Side-chain swaps in a minibinder against an ArsR family regulator

The target is a DNA-binding transcriptional regulator of the ArsR family, from Pseudomonadota.

Target sequence: MEMKTAARALTAIGNESRLLVYRMLIEAGPAGLAAGKLAELAGMPPSSLSFHLKELVHADLLESRQEGRFVIYAAKYQTMTDLIGFLTDNCCGGNPCMPVAEQCCNTQSAPRA

Starting binder: SPLSEEGIRVVGKVLKNPDVREEALDKFKKRLAEVIGDEEELKTLVEIAKGLFEIMEIMLKKS

The two are predicted to dock like this:
């Protein structure tokens, strides 16, 4: 993942309401949620939610699909996986994270020495 | 190749250690400082990155 792409993703979820929405969709899993149910669970006006969903889709953090008359939103787990990889990429002096993360993070195969 | 699902689980287990997590965030802050000159914006993005480690834990439960 490029620096610009990572910065855009972080900026998109750097809003309290968008972070809340994103967390709810991660918790829902790959099945996702309809926008109406998501607005209800978040306690958010539908118009406000629609704006946040658009921002998150534009940043590639969410995807949408049609199921009958409903639009279903789901978290793109691959984007978050790539973002975590980016966040940990320079953990050990610029080496790739995986499997280097263990080396960077004190090379622990067990929790404690 | 990019991070696998198993690779994410390994990273998640390691980053549950607060000292390791803080070191990862410090290195991330240093990388962002190369492209972001505004100190307050940099602090904000680091705080967001802290929240992402919590999201990673949730994601691993669902995978």
């Amino acid at each position: 993942m490029e620096m610009k792409t990572a910065a855009r993703a972080l900026t998109a979820i750097g809003n309290e309401s968008r972070l809340l929405v994103y967390r709810m969709l991660i918790e829902a899993g790959p099945a996702g949620l309809a926008a109406g149910k998501l607005a209800e669970l978040a306690g958010m006006p539908p118009s406000s939610l629609s704006f946040h969903l658009k921002e998150l889709v534009h940043a590639d953090l969410l995807e949408s699909r049609q199921e009958g008359r409903f639009v279903i939103y789901a978290a793109k787990y691959q984007t978050m996986t790539d973002l975590i990889g980016f966040l940990t990429d320079n953990c050990c002096g610029g080496n790739p994270c995986m499997p280097v993360a263990e080396q960077c993070c004190n090379t622990q195969s067990a929790p404690r020495a | 190749s990019p991070l696998s699902e198993e690779g994410i689980r390994v990273v998640g287990k390691v980053l549950k250690n607060p000292d390791v997590r803080e070191e990862a965030l410090d290195k991330f802050k240093k990388r962002l400082a190369e492209v972001i000159g505004d100190e307050e914006e940099l602090k904000t993005l680091v705080e967001i990155a802290k929240g992402l480690f919590e999201i990673m834990e949730i994601m691993l439960k669902k995978s």

Every structure and outcome here comes from computed predictions, not from measurement.

Round 1. The starting binder, the first reference, cannot be placed reliably on the target, so K61 in its third helix has no known partner. Does K61->R hurt binding? Result: No, predicted binding is essentially unchanged. Exchanging one positive side chain for another leaves the pose unresolved, and the swap is dropped.

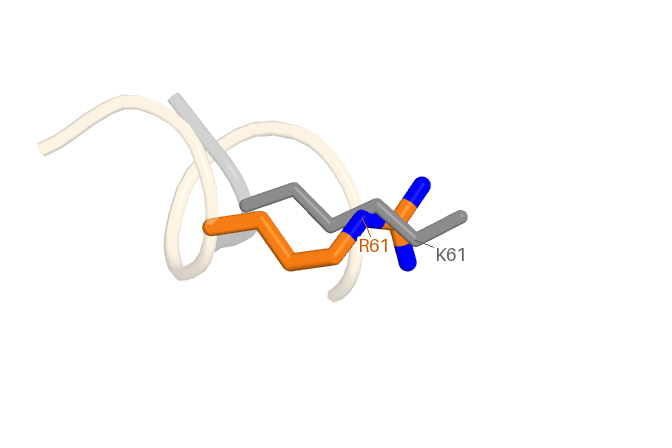
K61->R is shown with no target residue near enough to draw; close-ups use gray for the old side chain, orange for the new and blue for the target. Each close-up shows one of several predicted models, with close polar atoms joined by dashes; the discussion ignores those that don't recur across predictions.

Round 2. Binder L3, in the opening loop, and A24, in helix 2, likewise have no assignable contacts. How is binding affected by L3->F with A24->I? Result: Very positively, in the prediction. A pose emerges, with F3 against target T81 and I84, and I24 against target L87 and T88. Larger nonpolar side chains plausibly anchor the binder on this helix, though neither is tested alone. This becomes the reference.

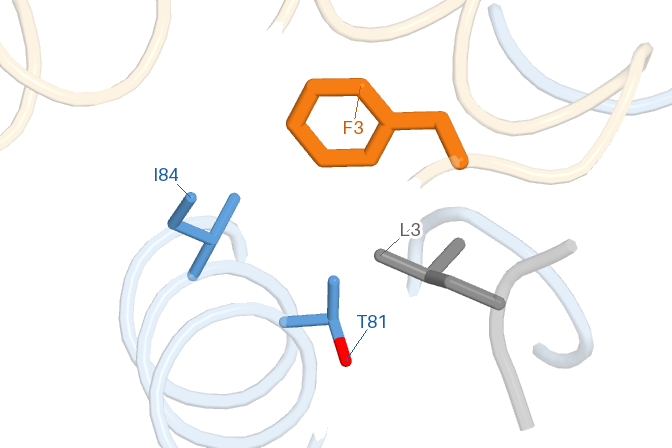
L3->F beside target T81 and I84, with the old binder overlaid on the new pose.

Round 3. Binder P2 rests on target Y77, while K27 in helix 2 has no lasting partner. Do P2->I and K27->R together rate as positive, negative or null for affinity? Result: Positive, by prediction. I2 stays on Y77, and R27 lies against target N90, hydrogen-bonding to its backbone. Binder M59 gains target I84, while the binder's R31 loses its salt bridge to target D89 and its F53 leaves target L87. Arginine's reach may help, but credit is shared. Both swaps are kept.

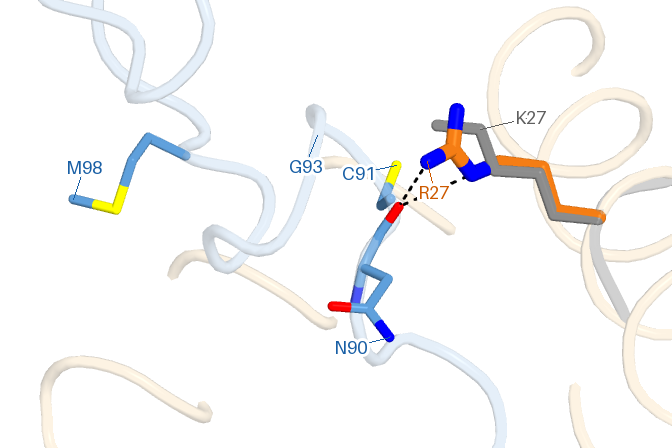
K27->R near target N90, C91, G93 and M98.

Round 4. Binder G51, in helix 3, makes no consistent target contact. Would the G51->E variant bind less well than the reference? Result: Yes, it is predicted to bind far less well. E51 meets target L19 and the pose moves. Binder V14 and I55 pick up target M98 and R23, among other changes, while I58 loses R23 and M59 loses I84. In this background, the rearrangement may cost more than it returns. The reference stands.

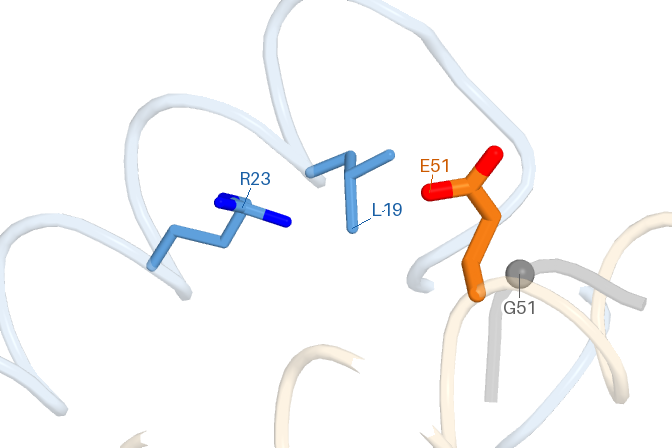
G51->E with target L19 and R23.

Round 5. In binder helix 3, A49 grazes target L10 and L87, and I55 sits against target L19, Y22 and M80. Is there any binding benefit from A49->Y with I55->Y? Result: None; the pair is a large predicted liability and is discarded. No reliable pose remains. The bulky rings may overcrowd the helix face, though either could be responsible.

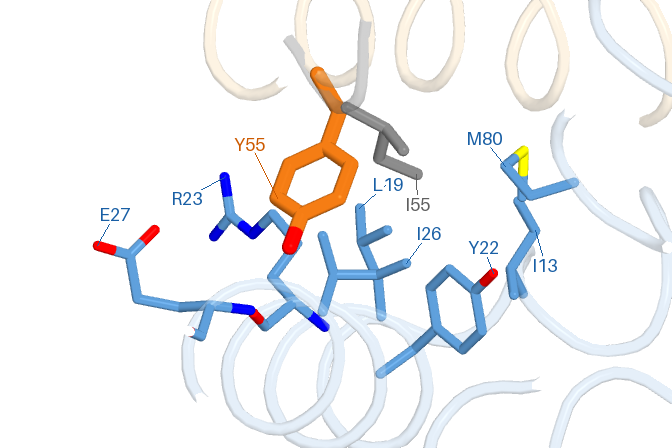
I55->Y overlaid on the earlier pose, near target L19, Y22, I26 and M80.

Round 6. Binder F3 covers target T81 and I84, and binder F53 only brushes target L87. Does a variant with F3->S and F53->L gain or lose affinity? Result: It loses a great deal of predicted affinity and is set aside. The binder can no longer be placed with certainty. Small, polar serine probably cannot replace the ring's packing, but the change at 53 may matter too.

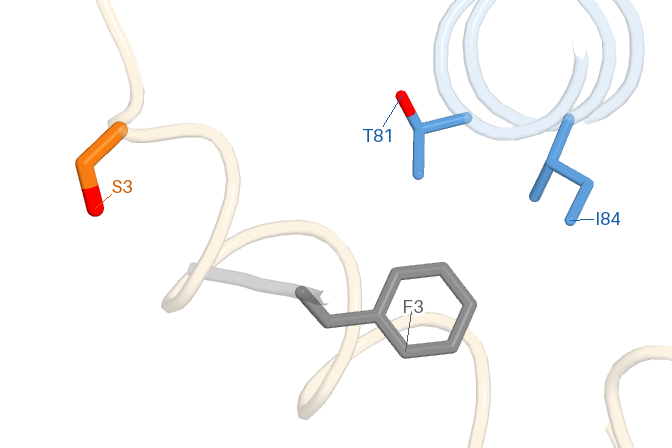
F3->S overlaid on the earlier pose, beside target T81 and I84.

Round 7. Binder K62, at the end of helix 3, touches target E27 and hydrogen-bonds to its backbone. Does K62->L hurt binding? Result: No, it is predicted to help. L62 settles on target Y77, while binder V10 gains target M98 and F53 regains target L87. Nonpolar packing on the tyrosine ring seems worth more than the lost hydrogen bond. This is the new reference.

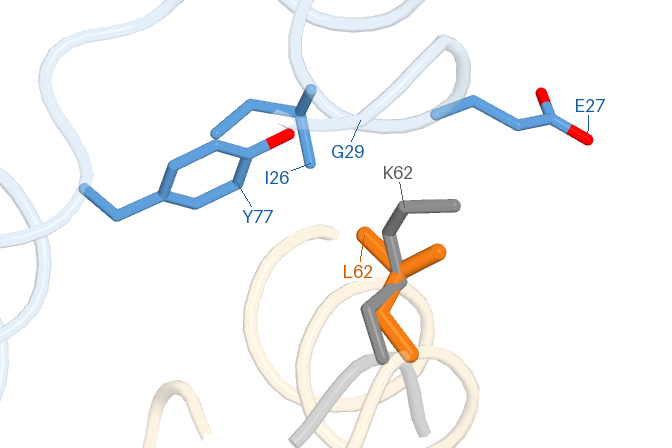
K62->L among target I26, E27, G29 and Y77.

Round 8. Neither binder K13, in helix 1, nor G51 holds a persistent target contact. How is binding affected by K13->R with G51->E? Result: Positively, as modelled, and both are carried forward. R13 lies against target C105 and hydrogen-bonds to its backbone, E51 meets target L19, and binder V10 loses target M98. G51->E fares badly in round 4, so its effect appears to depend on context. R13, L62 or both may steady the pose enough to accommodate it.

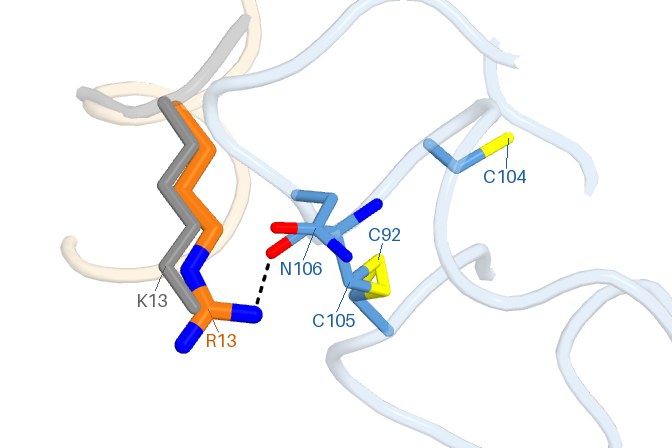
K13->R near target C92, C104, C105 and N106, with the old binder overlaid on the new pose.

Round 9. Binder I48, in helix 3, nestles against target L10, I13 and G14, while K61 has no regular partner. Are I48->T and K61->R positive, negative or null for affinity? Result: Null, most likely, according to the prediction. T48 keeps the same neighbours, and R61 forms a salt bridge with target E27. That bridge may be too exposed to water to add much. Neither swap is kept.

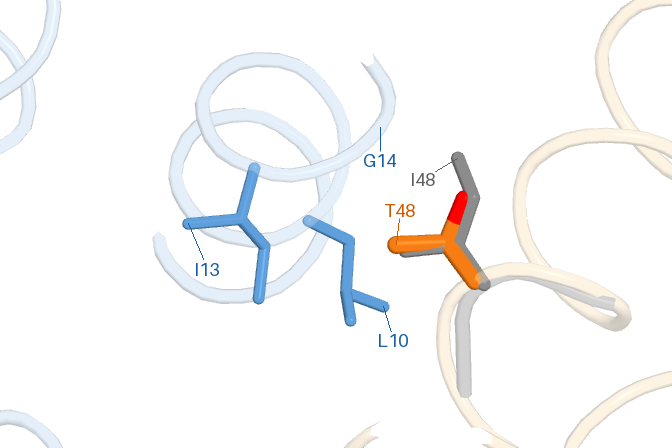
I48->T against target L10, I13 and G14.

Round 10. Binder V35, in helix 2, touches target M3, and L45, in helix 3, skims target A7, L10 and T11. Would a variant with V35->I and L45->R bind less well than the reference? Result: Yes, far less well in the model, so it is dropped. I35 keeps M3, and R45 hydrogen-bonds to T11. The contacts do not explain the loss, although a charge beside this largely nonpolar patch could be costly.

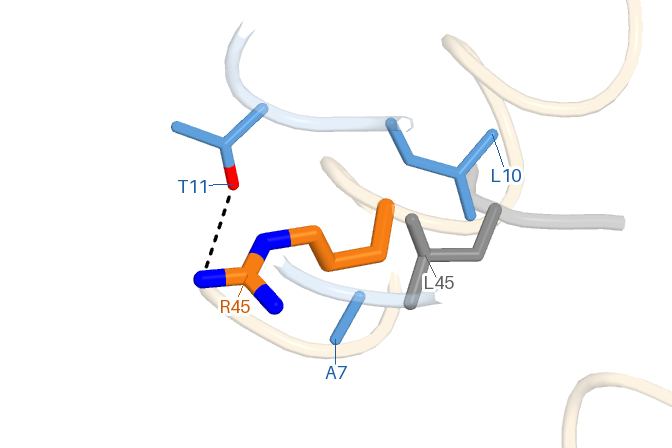
L45->R beside target A7, L10 and T11.

Round 11. In binder helix 2, E23 just reaches target M98, and R31 lies on target F86, hydrogen-bonding to its backbone. Is there any benefit from E23->A with R31->H? Result: None; they are a predicted liability and are not kept. A23 has no stable contact, and H31 touches target M3 instead of F86. Binder V10 and R27 gain target T88 and C91, while F53 loses target L87. Histidine may be too short to keep the backbone bond, though the swaps are not separated.

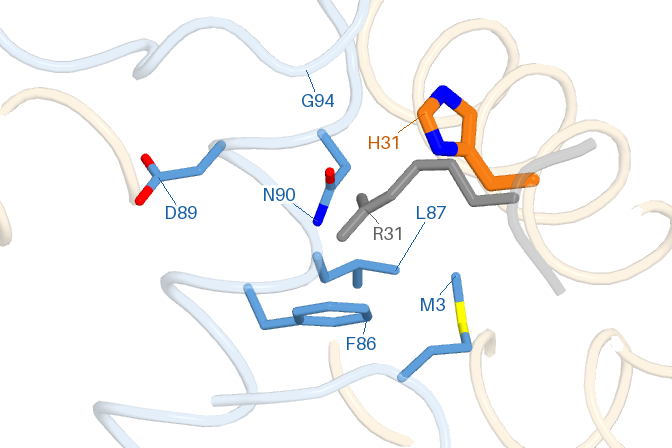
R31->H near target M3, F86, L87 and D89.

Round 12. Binder V20, in helix 2, contacts target C104, and I58, in helix 3, contacts target I26 and E27. Does a variant with V20->N and I58->L gain or lose affinity? Result: It loses heavily in computed affinity, and the reference stays. N20 lets go of C104, while L58 keeps its partners. The pose shifts: binder L62 gains target I26, but I2 leaves target Y77, M59 leaves target I84, and E54 loses its salt bridge to target R23. Either the polarity at 20 or the altered branching at 58 could be the trigger.

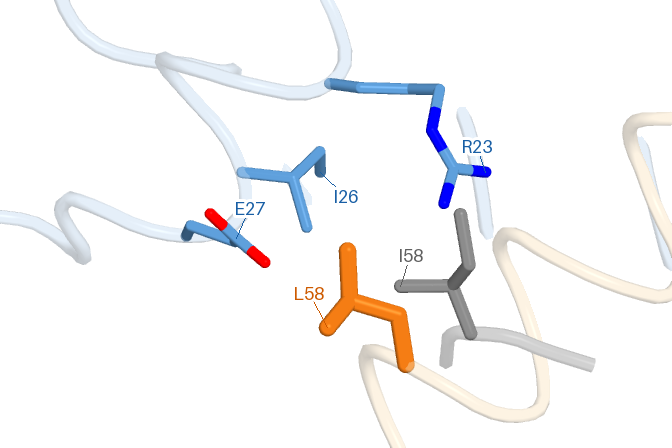
I58->L with target R23, I26 and E27.

Round 13. Binder I2 leans on target Y77, and M59, in helix 3, fits among target I26, Y77, M80 and I84. Do I2->E and M59->F hurt binding? Result: Yes, severely in the prediction, and both are discarded. E2 loses Y77, and F59 retains only Y77 and M80. As the binder moves, its V11 and I55 find new partners, but L52 leaves target L10 and L87, and I58 leaves target I26. A rigid ring may fit worse than flexible methionine, and glutamate may suit Y77 poorly.

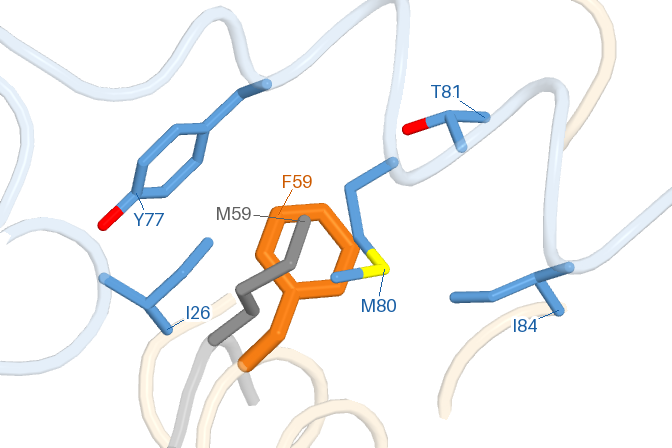
M59->F among target I26, Y77, M80 and I84.

Round 14. Binder F28, in helix 2, is lodged against target L10, F86 and L87. How is binding affected by F28->W? Result: Very negatively, by prediction, so F28 stays. W28 keeps those partners and adds target A6, but binder F53 loses L87. The larger ring probably strains a site that phenylalanine already fills.

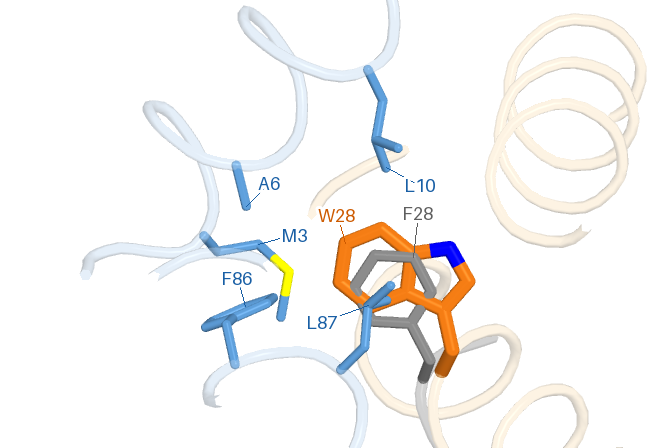
F28->W among target A6, L10, F86 and L87.

Round 15. Binder E6, in helix 1, has no sustained target contact. Is E6->R positive, negative or null for affinity? Result: Null is the prediction, and the swap is not adopted. R6 merely grazes target C92, so the position is probably too peripheral for its charge to matter.

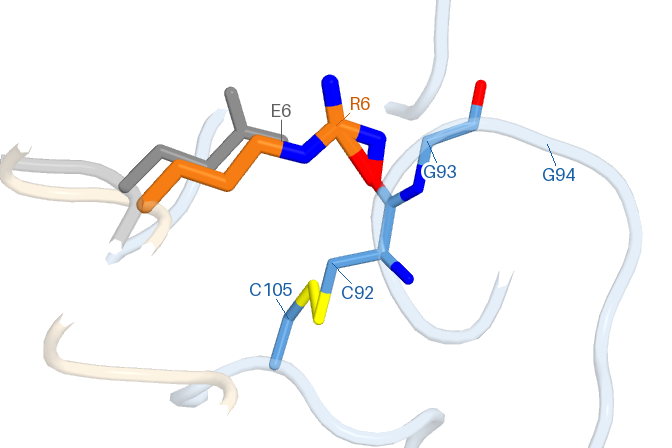
E6->R near target C92, G93, G94 and C105.

Round 16. Binder I48 still sits against target L10, I13 and G14. Would I48->T alone bind less well than the reference? Result: No, it is expected to bind about as well. T48 holds the same contacts, perhaps because threonine shares isoleucine's branched shape. The reference keeps I48.

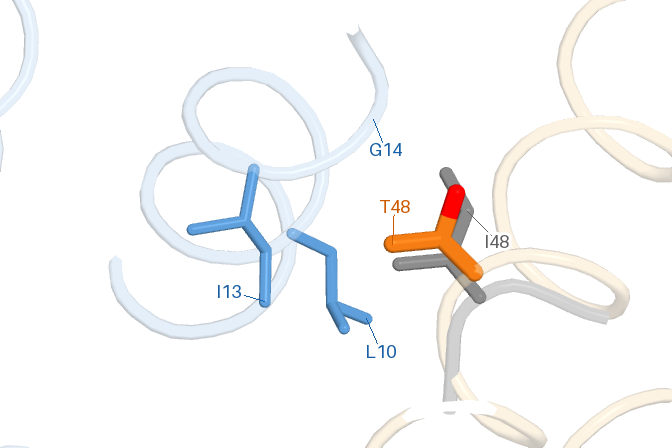
I48->T, on its own, against target L10, I13 and G14.

Round 17. Binder R9, in helix 1, has no fixed partner, while I55 presses on target Y22 and M80. Is there any benefit from R9->M with I55->P? Result: None; the predicted penalty is large, and the pair is dropped. The pose becomes indeterminate. Proline is the likelier cause, since it would both disrupt helix 3 and alter its packing, but it is not tested alone.

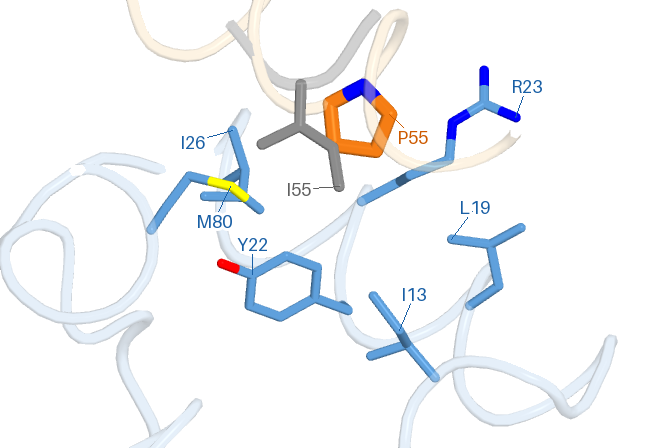
I55->P overlaid on the earlier pose, near target L19, Y22, I26 and M80.

Round 18. Binder E6 remains unpartnered, and V20 touches target C104. Does a variant with E6->R and V20->L gain or lose affinity? Result: Neither; predicted affinity is conserved, and the reference is unchanged. R6 brushes C104, while L20 makes no lasting contact. Losing the valine's contact thus seems tolerable, and is unlikely to explain round 12 by itself.

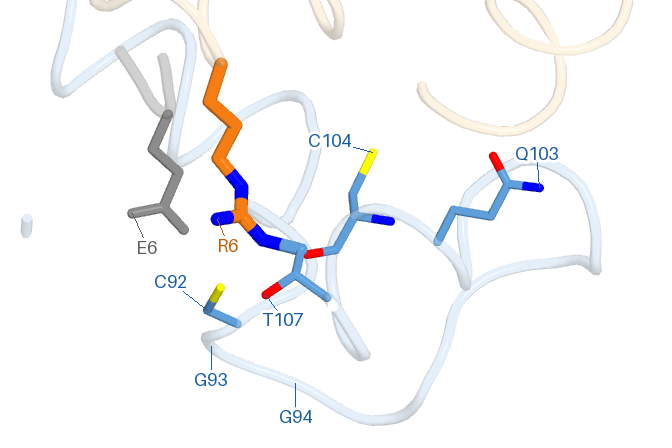
E6->R near target C92, Q103, C104 and T107.

The best design is the reference from round 8, carrying P2->I, L3->F, K13->R, A24->I, K27->R, G51->E and K62->L. It has a well-defined modelled interface and is predicted to bind far better than the start.

Final binder: SIFSEEGIRVVGRVLKNPDVREEILDRFKKRLAEVIGDEEELKTLVEIAKELFEIMEIMLKLS

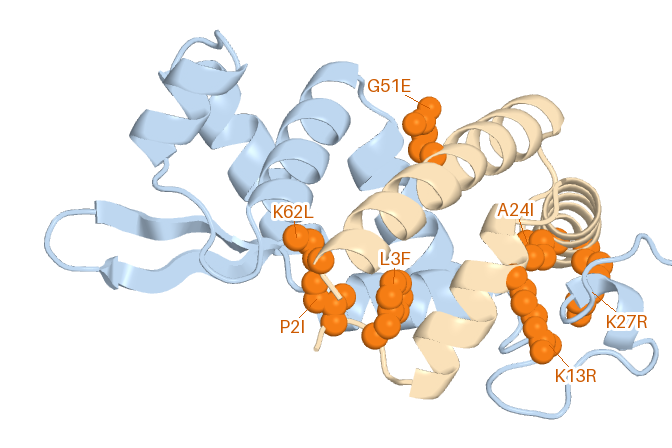
The final complex, with the target pale blue, the binder pale orange and side chains that differ from the start as orange spheres.

The predictions favor a binder that covers the target's nonpolar surface with closely fitted side chains. Binder F28 and L52 meet target L10 and L87, with I24 and F53 also on L87. Binder F3, M56 and M59 cover target I84, and I55 and I58 lie on target Y22 and I26 respectively. Target Y77 takes the aliphatic side chains of binder I2, M59 and L62, and leucine at 62 is the only gain isolated to a single swap.

At the rim, the favored design has binder R13 and R31 reaching the backbone of target C105 and F86, and binder E54 pairing with target R23. Binder R27 ends up on target M98. Binder position 6 tolerates either charge, 48 accepts threonine, and arginine at 61 brings no evident gain.

The predictions argue against tryptophan at binder position 28, and against glutamate at 51 without the accompanying R13 and L62 background. With less certainty, because these swaps come in pairs, they also disfavor large rings at 49, 55 or 59, proline in helix 3, polar replacements at 2, 3 or 45, and a shorter side chain at 31.